# Side-chain substitutions in an antibody Fv against a ThiS family protein

The target is a ThiS family protein from *Pelotomaculum*.

Target sequence: MGSEPASPITVKFKSYVTPSEHVEGFESGKEFPLKLRAAITLEELVQQLFSKNRNHIGFKVVNGKVVKDKVLSDGDLIEIYRLMGGG

Starting Fv, numbered sequentially along each chain: VH: EVQLVESGGGLVQPGGSLRLSCVASGFTFSDYFMNWVRQAPGKGLEWLSYISSIAGSTYYADSVKGRFTISRDNAKNSMYLQMNSLRAEDTAVYYCVRESSYDDDDDYSGFFDSWGQGTLVTVSS VL: DIVMTQSPLSLPVTPGEPASISCRSSQSLTAIGKNFLDWYLQKPGQSPQLLIYLGSNRFSGVPDRFSGSGSGTDFTLKISRVEAEDVGVYYCMQNLAPDTFGQGTRLEIK

All structures and binding changes described here are computational predictions, not laboratory measurements.

## 1. VH Y102R

With VH Y102R in place, the target is predicted to be engaged less well than by the starting design, which remains the template. VH Tyr102, in CDR-H3, packs against target Val67, whereas the arginine variant yields no reliable pose. The valine lies among target Lys65, Lys68 and Lys70, so an added positive charge may be repelled.

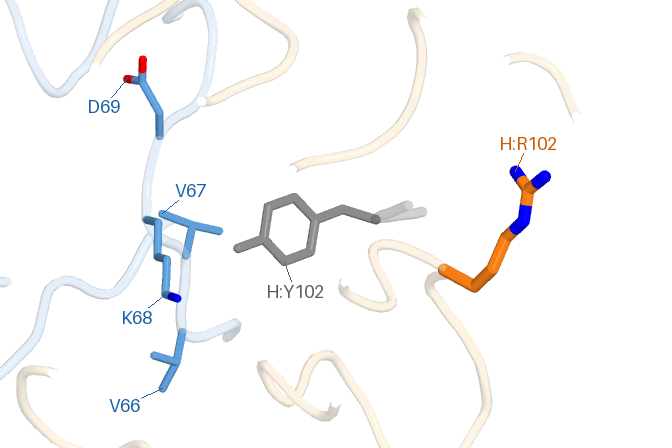
VH Y102R near target Val66 to Asp69, with the old side chain in gray, the new in orange and target residues in blue. Here and below, any dashes link polar atoms that lie close in one sampled model; the description keeps to bonds found in a majority of the models.

## 2. VH Y50W

Computed against the template, VH Y50W is negative for binding and is discarded. In CDR-H2, VH Tyr50 rests against target Lys68. Tryptophan reaches both Lys68 and Asp69, but the pose shifts, and packing is lost between VH Phe33 and Asp69 and between VH Glu99 and Lys68. The larger ring apparently makes room for itself at its neighbors' expense.

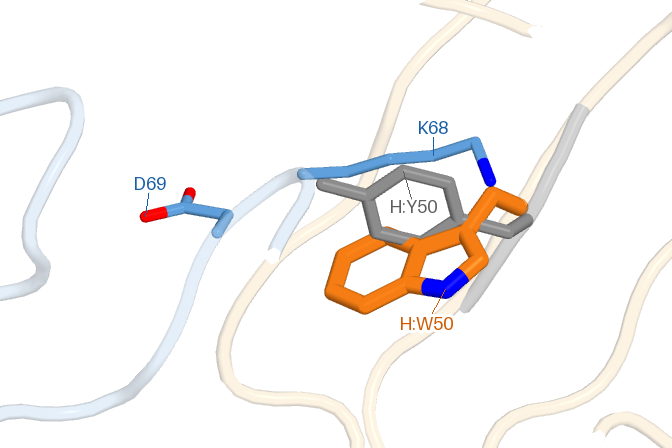
VH Y50W with target Lys68 and Asp69, the old binder superimposed on the new pose.

## 3. VH Y50E

VH Y50E is expected to render the binder far less potent at binding, and the template stands. Glutamate might seem a natural partner for target Lys68, but the tyrosine's packing gives way to a complex that cannot be placed reliably. That lysine already pairs with VH Glu99 and VL Asp99, so a ring along its hydrocarbon stem may be more useful than a third acid.

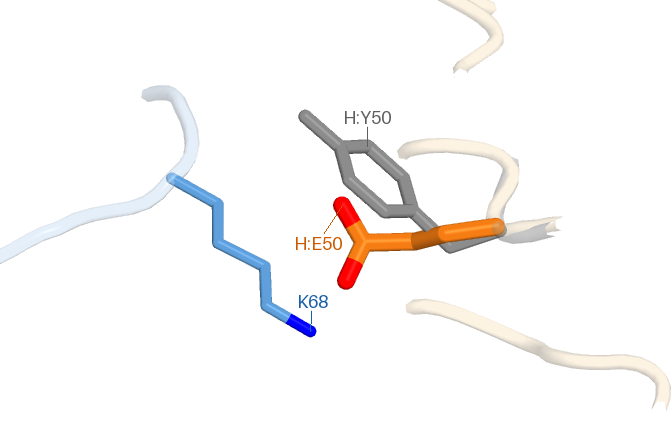
VH Y50E beside target Lys68, the variant superimposed on the earlier pose.

## 4. VH I54L/Y59F and VL F36A

For VH I54L/Y59F with VL F36A, the predicted outcome is little change in affinity, and the template is retained. The substitution of VH Ile54 removes its packing on target Thr41, Lys70 and Val71, while VH position 59 moves from target Arg54 to Glu43. In CDR-L1, alanine gives up the contact between VL Phe36 and target Val66.

The pose shifts, and VH Glu99 no longer packs on Lys68. These losses may be offset as VH Phe33 gains Lys70 and Val71 and VH Tyr50 forms a hydrogen bond to Asp69.

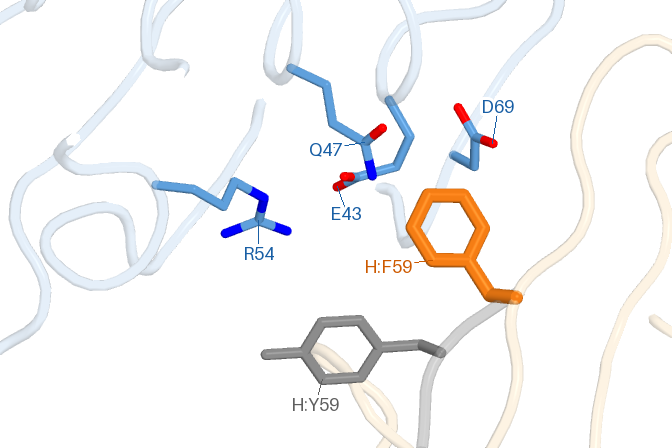
VH Y59F with target Glu43, Gln47, Arg54 and Asp69.

## 5. VH S109Q

VH S109Q makes predicted binding stronger, and this variant becomes the template. VH Ser109, in CDR-H3, has no persistent contact, whereas the longer glutamine packs on target Val67 and Lys68. Elsewhere, VH Asp105 gains a salt bridge to Lys65, VH Asp107 meets Lys70, and VH Phe33 meets Lys68. The substitution may therefore help seat the whole acidic loop against the target's lysines.

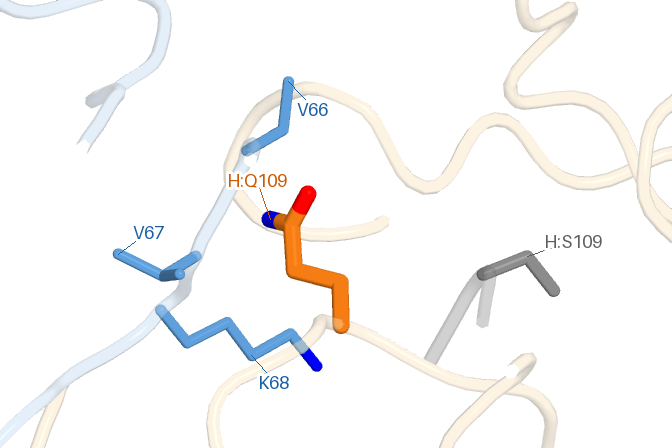
VH S109Q with target Val66, Val67 and Lys68, the old binder superimposed on the new pose.

## 6. VH Y108E

With VH Y108E in place, the target is predicted to be engaged better than by the template, and the substitution is carried forward. Both tyrosine and glutamate pack on target Lys65. The new salt bridge to that lysine comes from VH Asp103, while VL Gln27 loses its packing on target Met84. The gain plausibly reflects more negative charge around Lys65, even without a salt bridge from VH Glu108 itself.

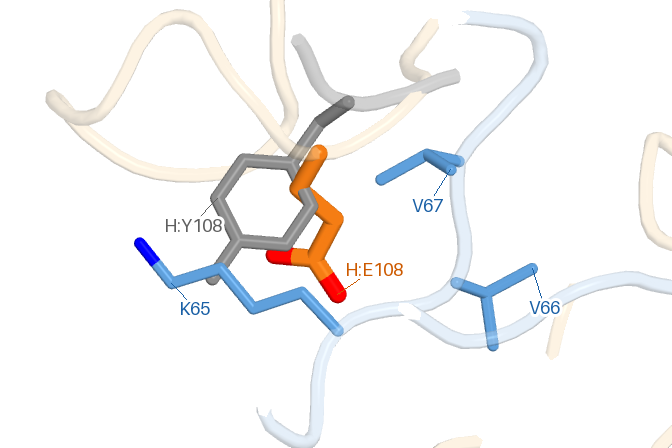
VH Y108E with target Lys65, Val66 and Val67.

## 7. VL F36L

In the computed comparison, VL F36L is strongly negative for binding and is set aside. Leucine packs on target Val66 just as phenylalanine does, so the contacts do not explain the decline. Nor is the ring always required, since alanine was tolerated in variant 4, albeit with other substitutions and a shifted pose.

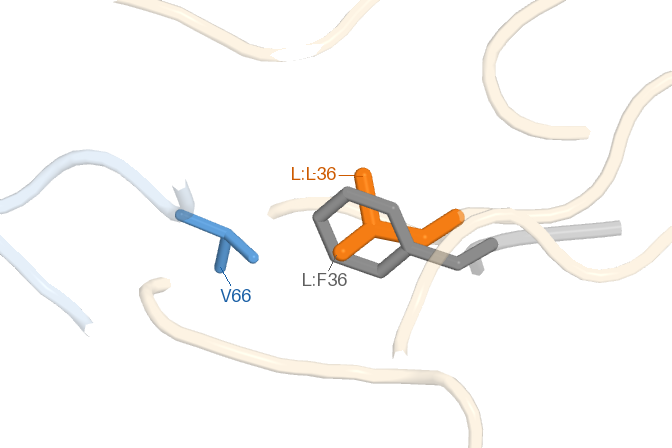
VL F36L beside target Val66.

## 8. VH D103A/E108L/F112L

VH D103A/E108L/F112L may render the binder much less potent at binding than the template, which is kept. The salt bridge from VH Asp103 to target Lys65 disappears, as do the packing of VH Glu108 on that lysine and the marginal contact of VH Phe112 with Lys68.

VL Ile32 gains target Val66, but VH Gln109 loses both its packing and its backbone hydrogen bond with that residue, and VH Asp107 leaves Lys70. CDR-H3 appears to loosen broadly, although no single substitution can be blamed.

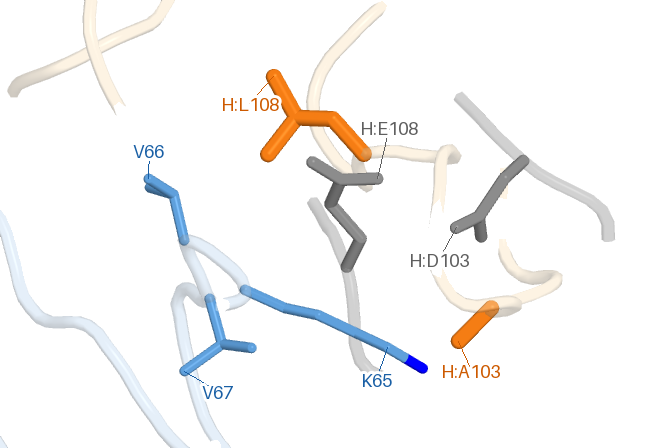
VH E108L and D103A with target Lys65, Val66 and Val67.

## 9. VH Y59L

The predicted outcome for VH Y59L is essentially unchanged affinity, so the template stays. Tyrosine packs on target Arg54, while leucine finds no lasting partner. VH Ile54 gains target Asp69, and VL Ala97 loses Gly58. Together with variant 4, this suggests that the Arg54 contact contributes little.

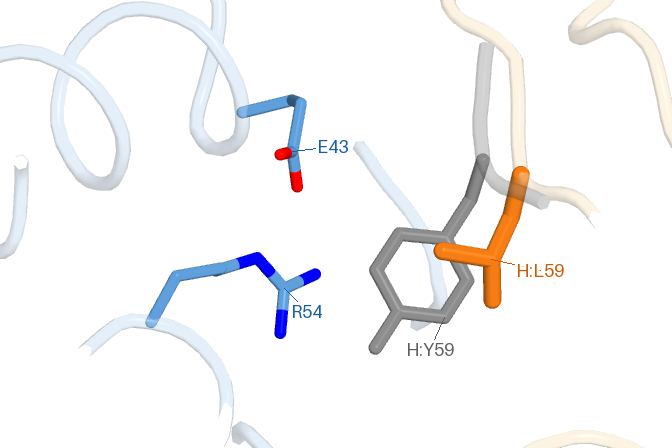
VH Y59L with target Glu43 and Arg54.

## 10. VH D107E and VL I32V/P98G

VH D107E with VL I32V/P98G strengthens modelled binding, and all three substitutions enter the template. VH Asp107 only packs on target Lys70, whereas glutamate, one methylene longer, also forms a salt bridge. VL Val32 preserves the isoleucine's contact with target Val61, and glycine in CDR-L3 removes the proline's slight contact with target Gly58. VL Gln27 regains Met84, while VH Phe33 loses Asp69. The salt bridge is an attractive explanation, but its contribution is not isolated.

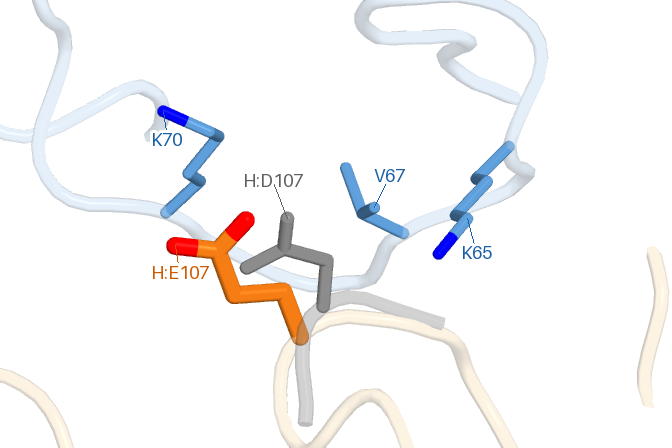
VH D107E with target Lys65, Val67 and Lys70.

## 11. VH Y59N/E108L and VL L96D

With VH Y59N/E108L and VL L96D in place, predicted engagement is far worse, and the template is unchanged. VH position 59 only grazes target Arg54 before and after. VH Leu108 retains Lys65 and adds Val67, but carries no charge.

In CDR-L3, VL Leu96 spans target Phe59 and Val66. Aspartate keeps Phe59 and hydrogen-bonds to its backbone but loses Val66, while VL Phe36 also reaches Phe59. Both the acid removed near a lysine and the acid introduced at a hydrophobic patch could contribute.

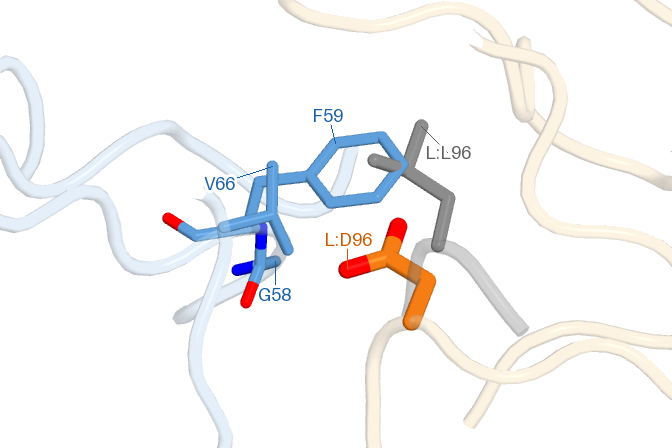
VL L96D with target Gly58, Phe59 and Val66.

## 12. VH D103H/D105L and VL V32Y

Computed against the template, VH D103H/D105L with VL V32Y is negative for binding and is not adopted. Target Lys65 loses its faint contact with VH Asp103 and its packing and salt bridge with VH Asp105. VL Tyr32 keeps the valine's contact with target Val61, adds Gly64, and hydrogen-bonds to Glu79 and Tyr81. These additions seemingly fail to compensate for the loss of two acids near Lys65.

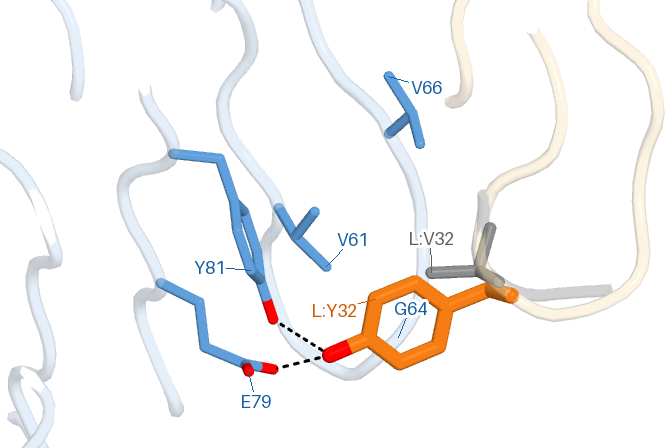
VL V32Y with target Val61, Gly64, Val66, Glu79 and Tyr81.

## 13. VH Y50N/D105N and VL L96V

VH Y50N/D105N with VL L96V is likely to leave the binder far less potent at binding, and is discarded. VH Asn50 only brushes target Lys68, where tyrosine packs, and neutral VH Asn105 loses the salt bridge to Lys65. The shorter VL Val96 retains target Phe59 but exchanges Val66 for Gly58.

VH Phe33 gains Asp69 and VL Phe36 gains Phe59, while VL Val32 and Ala97 lose Val61 and Gly58, respectively. With several regions disturbed, the cost cannot be apportioned.

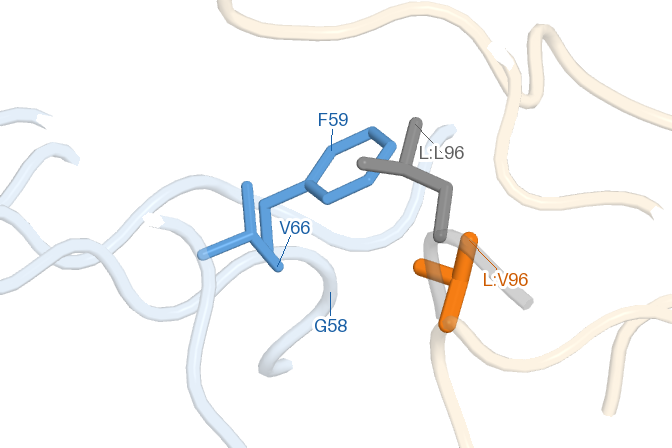
VL L96V with target Gly58, Phe59 and Val66.

## 14. VH I54R/Q109G and VL A97S

For VH I54R/Q109G with VL A97S, the prediction is about the same affinity, and the template remains. VH position 54 moves from target Lys70 to Val71. VH Gly109 forfeits the glutamine's packing on Val66, Val67 and Lys68 and its backbone hydrogen bond to Val66.

Where VL Ala97 packs on target Gly58, serine hydrogen-bonds to that residue's backbone and packs on Leu83. VH Phe33 also regains Asp69. Gains may balance losses, so the glutamine is not indispensable in this combination.

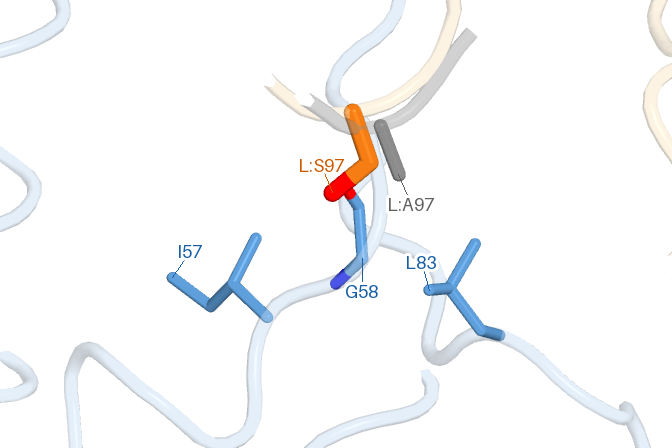
VL A97S with target Ile57, Gly58 and Leu83.

## 15. VL L96W

VL L96W makes predicted binding much weaker and is not retained. Leucine contacts both target Phe59 and Val66, but tryptophan contacts only Phe59. Aspartate and valine also lost Val66 in variants 11 and 13, and this single substitution supports the inference that leucine has the right shape to span the pair.

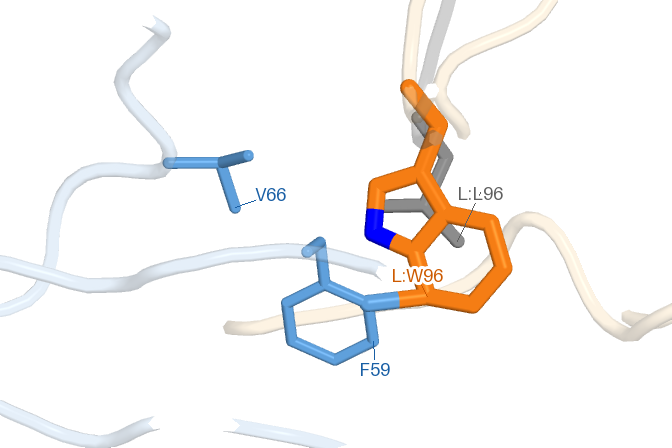
VL L96W with target Phe59 and Val66.

## The final design and the target's preferences

The best design is variant 10, which carries VH D107E/Y108E/S109Q and VL I32V/P98G. It is predicted to bind far better than the starting Fv, with moderate confidence in the modelled interface.

Final sequence: VH: EVQLVESGGGLVQPGGSLRLSCVASGFTFSDYFMNWVRQAPGKGLEWLSYISSIAGSTYYADSVKGRFTISRDNAKNSMYLQMNSLRAEDTAVYYCVRESSYDDDDEEQGFFDSWGQGTLVTVSS VL: DIVMTQSPLSLPVTPGEPASISCRSSQSLTAVGKNFLDWYLQKPGQSPQLLIYLGSNRFSGVPDRFSGSGSGTDFTLKISRVEAEDVGVYYCMQNLAGDTFGQGTRLEIK

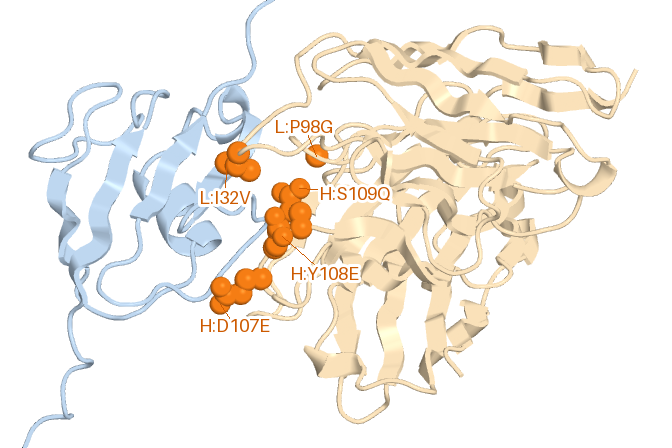
The final complex, with the target in pale blue, the binder in pale orange and side chains that differ from the start as orange spheres.

The predictions favor acidic side chains facing the target's lysines: VH Asp105 and Glu108 at Lys65, VH Glu99 and VL Asp99 at Lys68, and VH Glu107 at Lys70. They also favor tyrosine at VH 50 against Lys68, and glutamine over serine at VH 109, along target Val66 to Lys68.

The target's hydrophobic patch is best served by closely fitting nonpolar residues, with VL Leu96 across Phe59 and Val66, VL Phe36 on Val66, and VL Val32 on Val61. VH positions 54 and 59 appear more permissive, though the former was varied only in combinations.

The same predictions argue against arginine at VH 102, leucine at VL 36, replacing VH Tyr50 or VL Leu96, and combinations that strip acids from around target Lys65.